# Designing a minibinder against YwqN

The target is YwqN, a putative bacterial NAD(P)H-dependent FMN-containing oxidoreductase.

Target sequence: MKVMVITGSPNKNGLTAACGEQAGLGAAHAGAEVYHVRLNDMNIGLCHACSGGWGTCRDEHYCQVQDDFQDLHATLKEMDGFVIVTPVYWGDMSESTKAFLDRLRRCEAFKKSGSFLSGKPFIIVAAAGGSGNGVMSCLSSMERFVDHNKGVKFDNLGVTRRNKEHKLKAIFESTKTMTEGIKESR

Starting binder: GEEERLRIEAIHIARFYRFVDVPGGNTEPQAVLDSLLSPEVLANPKLRAAADKELEKAKKAKEARLAAEQ

Backbone model:
Amino acid sequence: MKVMVITGSPNKNGLTAACGEQAGLGAAHAGAEVYHVRLNDMNIGLCHACSGGWGTCRDEHYCQVQDDFQDLHATLKEMDGFVIVTPVYWGDMSESTKAFLDRLRRCEAFKKSGSFLSGKPFIIVAAAGGSGNGVMSCLSSMERFVDHNKGVKFDNLGVTRRNKEHKLKAIFESTKTMTEGIKESR
Amino acid sequence: GEEERLRIEAIHIARFYRFVDVPGGNTEPQAVLDSLLSPEVLANPKLRAAADKELEKAKKAKEARLAAEQ
């Protein structure tokens, strides 16, 4: 059983990283093989709106803009559950998170048999280091991605400096519980 | 056709090893690759060989990236 923890922060040692670490520990505690991915370690660029709008993403379910996106995209169908962690940038996801999710959605949106993401559990985490503003709007945008791909919204967590201590514990427990649920449904 | 699609997928999965971080887990390159490749690829010697060749490149690239971060 495989769980992927995806973080989209340029700061390897910040709040987002701490959230990702707890997610990984929770899944591992339940016996998952955990894959940690730091989007900012990868060269994942922007959508090019190929062929005036849609290119091989629609027609072949494979993005024609060659960079590190394809390497990550190819692994996702083997995952049983996902945790996505982003810092809150002005009320929304980070640039790296949004770029990845946009290109991924465009590859999955028109699959006749449905996306490989469909029916799989997701935990979404928005980490706000400063005022705590924008957590709810960030989670709302992330939730829409999950809904568009017909994933299961297992949990959502907003983390701030004020609630960090107990929210990190909650991330561990939520991911552990999600992973246990995957094992039981098998 | 299908074999070429599987080959492209296998190569991308092997390249993904550059970015794998499995804290407290198995980080052996071949074990990670074997865990992520589809049964069809694992059963096809040509596709396995292509993936293994890319894995060796990915291993060197990962070592170089980690060294540069130090």

Every structure and outcome here comes from computation, and none from a laboratory measurement.

## Trial 1: H12L

We begin with H12L, which is predicted to destabilize the complex severely. H12, on the binder's first helix, hydrogen-bonds to target Y62 and D71 and rests against Y62, Q70 and D71. Leucine still touches Q70 and D71 and reaches A74, but it cannot make those bonds, and the binder's I8 also loses target Y62. Replacing a polar ring with plain hydrocarbon probably suits this polar patch poorly. The starting design remains our baseline.

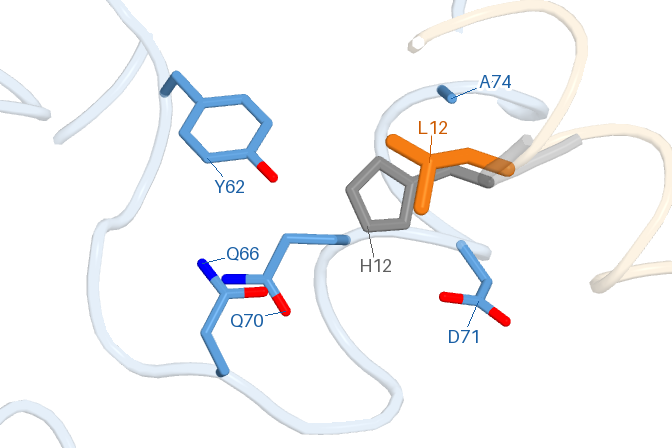
H12L near target Y62, Q70, D71 and A74, with the old side chain in gray, the new one in orange and target residues in blue. Each close-up shows one of several predicted models, with close polar atoms joined by dashes; the text counts only contacts that most of the models share.

## Trial 2: H12K

With H12K, computed binding goes down sharply. Lysine might seem a natural partner for the target's acidic D71, yet the model finds no reliable placement for this binder, so we have no new contacts to inspect. Perhaps a flexible, charged chain cannot reproduce histidine's fit between target Y62 and D71. We keep H12.

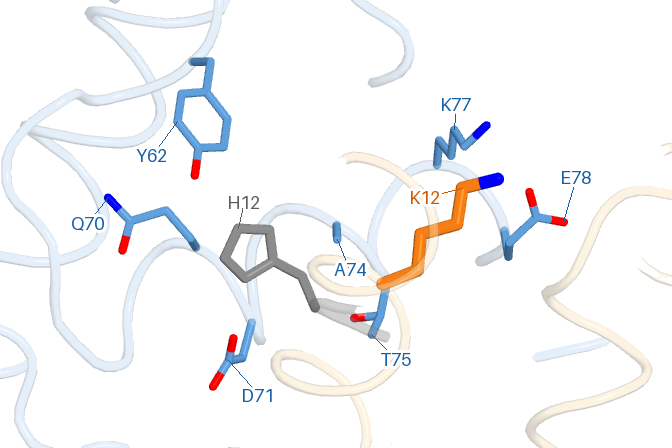
H12K laid onto the earlier design's pose, near target Y62, Q70, D71 and A74.

## Trial 3: F16L

One turn along the helix, F16L comes out ahead in the prediction. The phenylalanine lies against target M4, V37, D71, L72 and T75. Leucine keeps D71, L72 and T75, and trades M4 and V37 for M42. Meanwhile the binder's L36 gains contact with target T75, and its H12 packs less against target Y62 while still bonding to it. A smaller hydrophobic side chain may settle more comfortably into this largely nonpolar site. F16L joins the baseline.

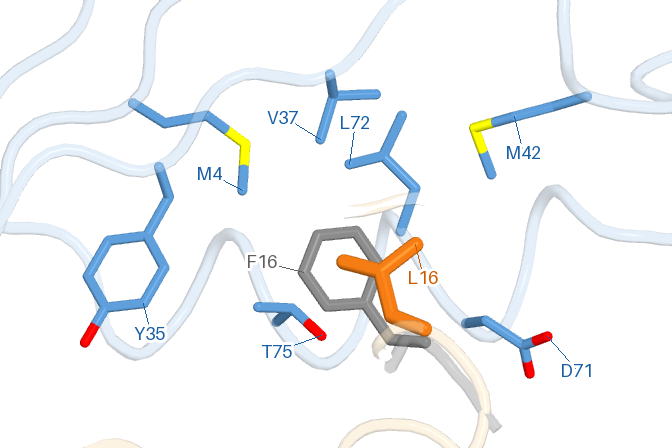
F16L among target M4, V37, M42, D71, L72 and T75.

## Trial 4: H12F

The predicted effect of H12F is strongly negative. Phenylalanine offers a flat ring, as histidine does, but nothing that can replace the hydrogen bonds to target Y62 and D71. The variant cannot be positioned with confidence, so we can only infer that a ring without a polar group is insufficient. The baseline stands.

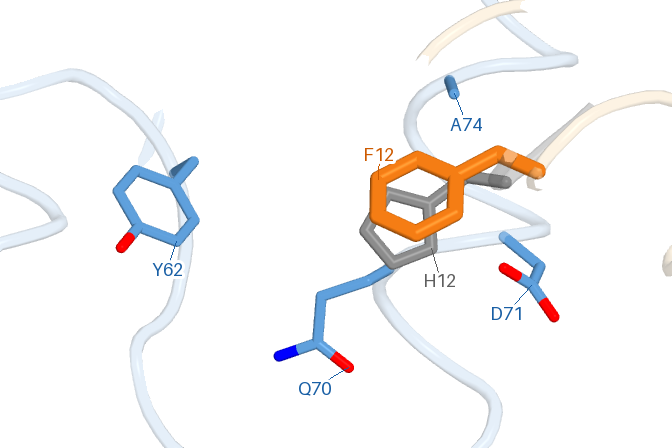
H12F beside target Y62, Q70, D71 and A74.

## Trial 5: E9R and P23E

Together, E9R and P23E are predicted to stabilize the complex. On the first helix, E9 forms a salt bridge with target K77. Arginine instead pairs with E78 and hydrogen-bonds to the backbone of A74, while lying against the like-charged K77. The binder's R15 also gains a salt bridge with target D71.

On the binder's strand, P23 simply leans on target H36. Glutamate hydrogen-bonds to H36, touches G24, L25 and A28, and makes a backbone hydrogen bond with V34. Proline lacks a backbone NH, so replacing it plausibly extends the pairing between binder and target strands. We cannot divide the credit between the mutations, and both enter the baseline.

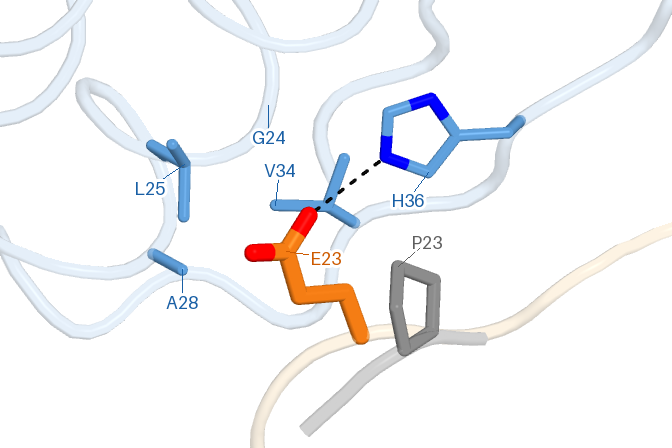
P23E with target G24, L25, A28, V34 and H36.

## Trial 6: E23R

Reversing a charge with E23R leaves computed binding about the same. Arginine forms a salt bridge with the target's E21 and rests on H36, giving up the hydrogen bond to H36 and the contacts with G24, L25 and A28. The backbone bond to target V34 survives, and may matter more than the side chain's charge. E23 stays.

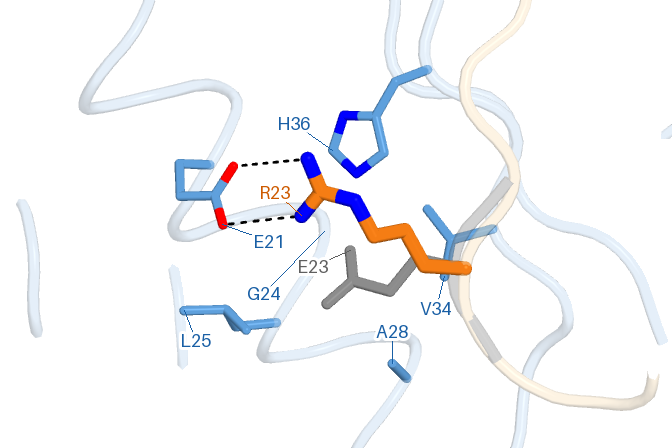
E23R near target E21, V34 and H36.

## Trial 7: E69A

At the binder's far end, E69A is predicted to be neutral. E69, on the fourth helix, pairs with target K12 but also sits close to the negative D41. Alanine removes both interactions and only grazes K12. The attraction and repulsion may roughly cancel, or both may be minor. The baseline is unchanged.

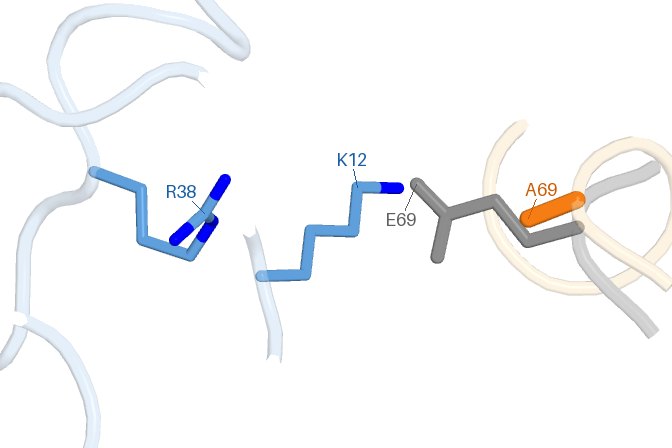
E69A near target K12 and R38.

## Trial 8: E69Y

A bulkier mutation, E69Y, comes out level in the prediction. Tyrosine replaces the salt bridge with packing against target K12, and turns the repulsion from D41 into a hydrogen bond. That looks attractive, but alanine fares just as well, which suggests this position contributes little. We retain E69.

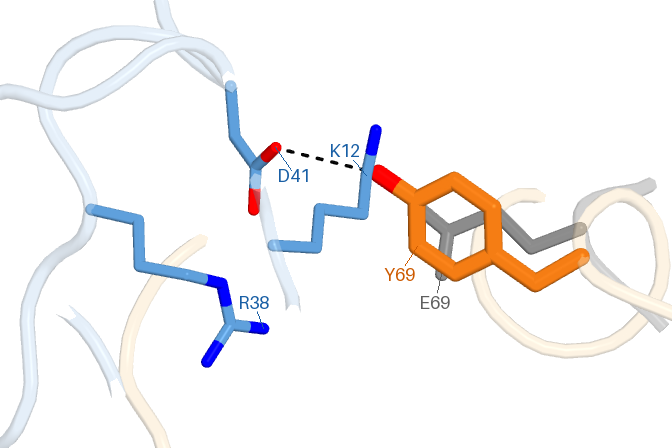
E69Y with target K12, R38 and D41.

## Trial 9: H12R and F19N

The combination of H12R and F19N is expected to hurt badly. No dependable bound structure emerges. Arginine removes the histidine that bonds to target Y62 and D71, while asparagine removes a ring that covers target D41, M42 and D68. The lysine result makes us suspect position 12, but losing hydrophobic surface at 19 could also be costly. Neither mutation is isolated, and neither is kept.

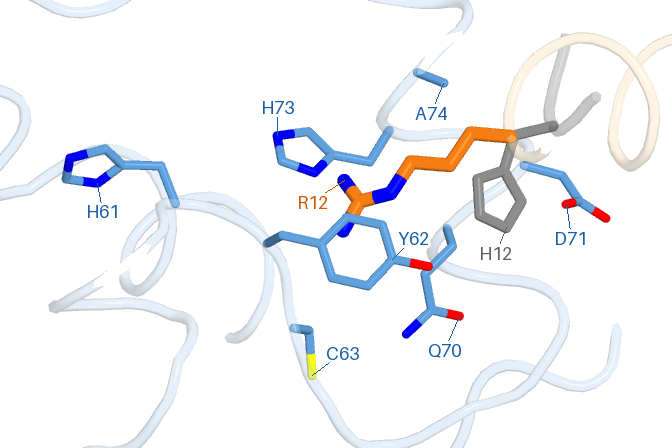
H12R laid onto the earlier design's pose, near target H61, Y62, Q70 and D71.

## Trial 10: R18Y

R18Y falls far behind in the prediction. R18, late in the first helix, makes salt bridges with target D68 and D71. A neutral tyrosine cannot balance these acids, and the modelled binding mode becomes uncertain. Unlike the salt bridge at binder position 69, this charge pairing appears to be an anchor. R18 remains in the baseline.

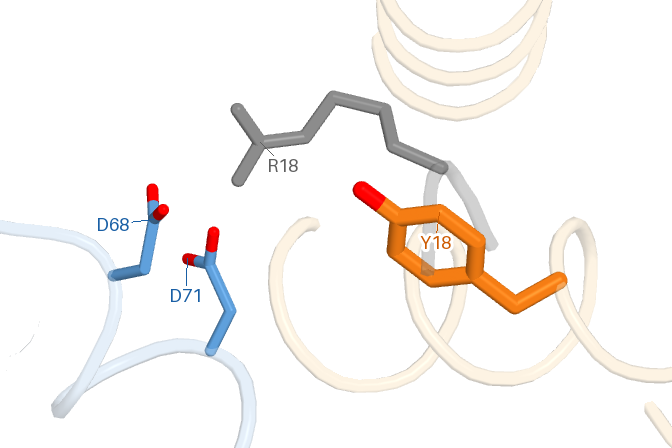
R18Y laid onto the earlier design's pose, beside target D68 and D71.

## Trial 11: L36Y

Computed binding drops steeply with L36Y. L36, on the binder's second helix, nestles against target K2, Y35, T75 and E78. Tyrosine retains all of these and adds M79, but the binder's S35 loses its hydrogen bond to target E33, and its E23 loses touch with target L25. The larger ring may nudge the binder out of position, although these modest changes do not fully explain so large an effect. We keep the leucine.

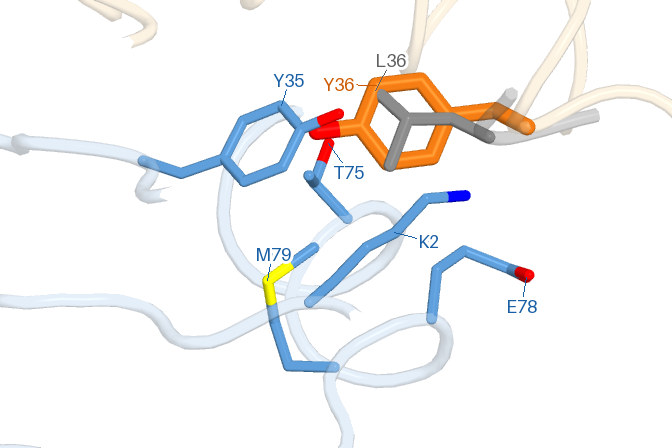
L36Y among target K2, Y35, T75, E78 and M79.

## Trial 12: E23L

E23L is expected neither to help nor to hurt. Leucine keeps contact with target L25 and A28, and the backbone bond to V34, but loses G24 and the hydrogen bond to H36. Farther away, the binder's R9 loses its bond to target A74 and its repulsion from K77. Position 23 evidently accepts a nonpolar side chain too. The baseline holds.

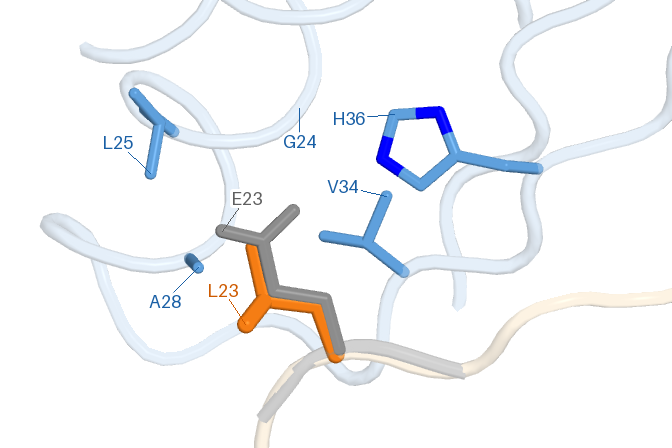
E23L beside target L25, A28, V34 and H36.

## Trial 13: H12Y

For H12Y, the predicted effect is negligible. Tyrosine lies against target Q70 and D71, as histidine does, and hydrogen-bonds to Q66 in place of Y62 and D71. The binder's E69 also picks up a salt bridge with target R38.

Compare phenylalanine, which lacks only the hydroxyl and does far worse in the prediction. Position 12 seems to need a ring that can also hydrogen-bond, though the partner can vary. With no predicted gain, H12 stays.

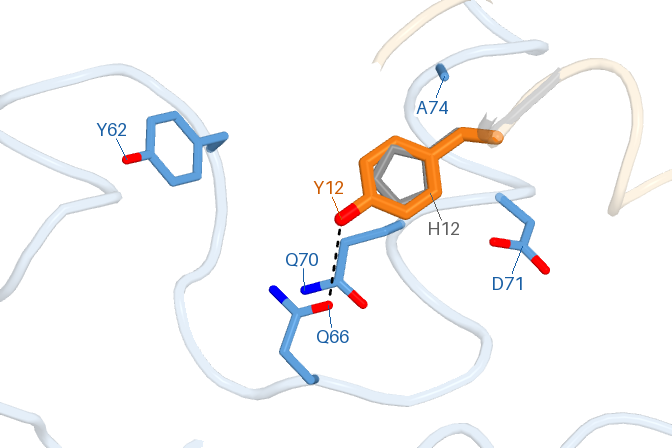
H12Y with target Y62, Q66, Q70 and D71.

## Trial 14: E23Q

The mutation E23Q barely moves computed binding. Glutamine preserves the hydrogen bond to target H36, the backbone bond to V34 and the contact with A28, while letting go of G24 and L25. An amide can hydrogen-bond without carrying a charge, and the negative charge here appears dispensable. We continue with E23.

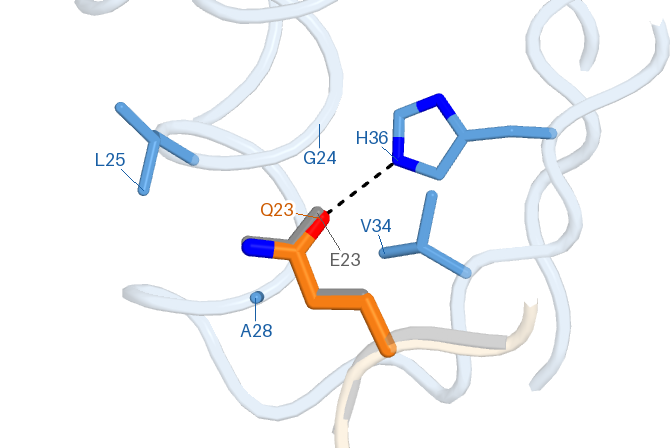
E23Q near target A28, V34 and H36.

## Trial 15: E23S and E69Q

Paired, E23S and E69Q finish even with the baseline in the prediction. The short serine retains only the backbone bond to target V34. Glutamine at 69 hydrogen-bonds to target K12 and removes the repulsion from D41, against which the binder's R65 now packs. The effects could offset each other, but the result fits the tolerance already seen at both positions. Neither mutation is adopted.

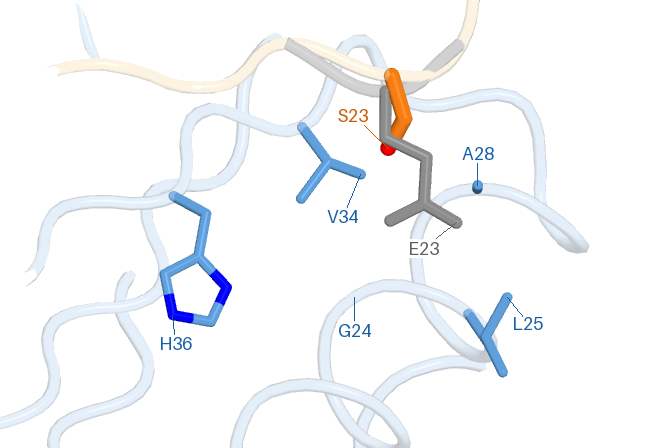
E23S with target G24, L25, A28, V34 and H36.

## Trial 16: L16R and E23Y

L16R with E23Y is predicted to destabilize the complex greatly. The model gives no trustworthy arrangement of the two chains. L16 sits among target M42, D71, L72 and T75, where a long, charged arginine would probably be hard to bury. Position 23 has accepted varied side chains, making L16R the likelier cause, but tyrosine is untested there on its own. We discard both.

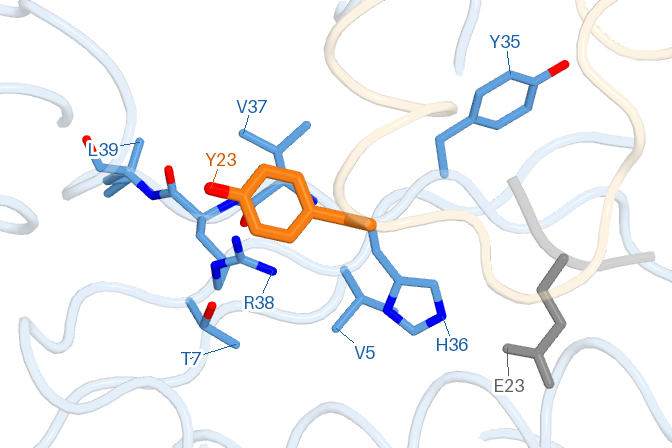
E23Y laid onto the earlier design's pose, near target Y35, H36, V37 and R38.

## Trial 17: D21S and E23Q

With D21S and E23Q, computed binding is essentially unchanged. On the binder's strand, serine loses D21's salt bridge with target R38 but keeps the backbone bond to H36. Glutamine still bonds to target V34 and H36 and touches G24 and A28, while the binder's R9 loses its bond to target A74. Since E23Q alone is neutral in the prediction, the salt bridge at 21 also seems expendable. The baseline stays.

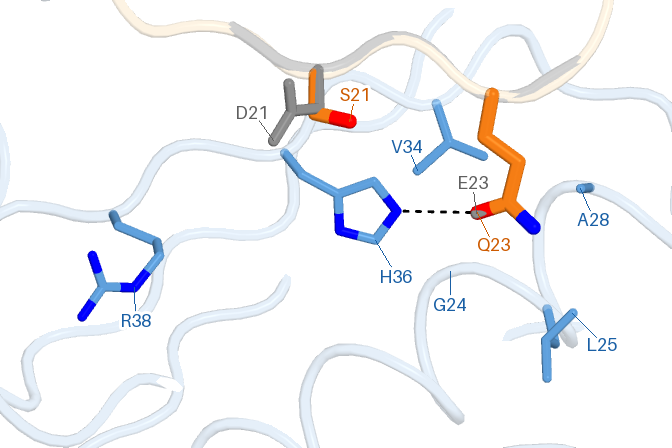
D21S and E23Q alongside target A28, V34, H36 and R38.

## What this target wants from a binder

The best design carries E9R, F16L and P23E. It comes out far ahead of the start in the prediction, with a confidently modelled interface.

Final binder: GEEERLRIRAIHIARLYRFVDVEGGNTEPQAVLDSLLSPEVLANPKLRAAADKELEKAKKAKEARLAAEQ

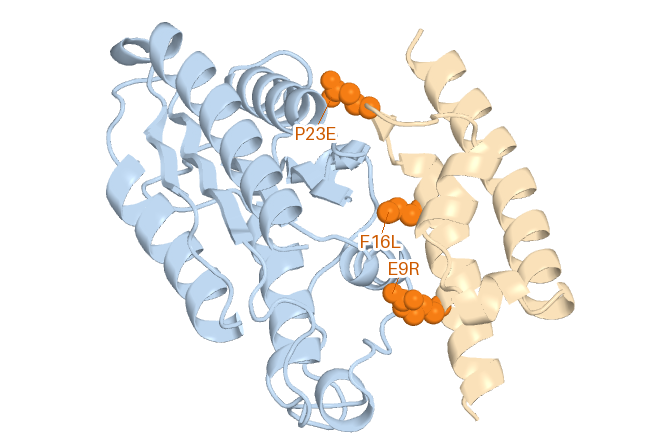
The final complex, with the target in pale blue, the binder in pale orange and the side chains that differ from the start as orange spheres.

The predictions favor a first helix closely matched to the surface around target D71. Binder position 12 prefers a hydrogen-bonding ring, histidine or tyrosine. Position 16 suits leucine better than phenylalanine, against target M42, L72 and T75. Position 18 favors arginine facing target D68 and D71. On the second helix, leucine at 36 suits the patch around target Y35 and T75.

The binder's strand appears to work mainly through its backbone, pairing positions 21 and 23 with target H36 and V34. Arginine at 9 and the removal of proline at 23 are favored together, though their separate contributions are unknown. Side chains at 23 and 69 can vary widely, and 21 accepts serine.

The predictions argue against leucine, phenylalanine or lysine at 12, and against tyrosine at 18 or 36. Arginine at 12 or 16 and asparagine at 19 are also suspect, although each is tested only alongside another mutation.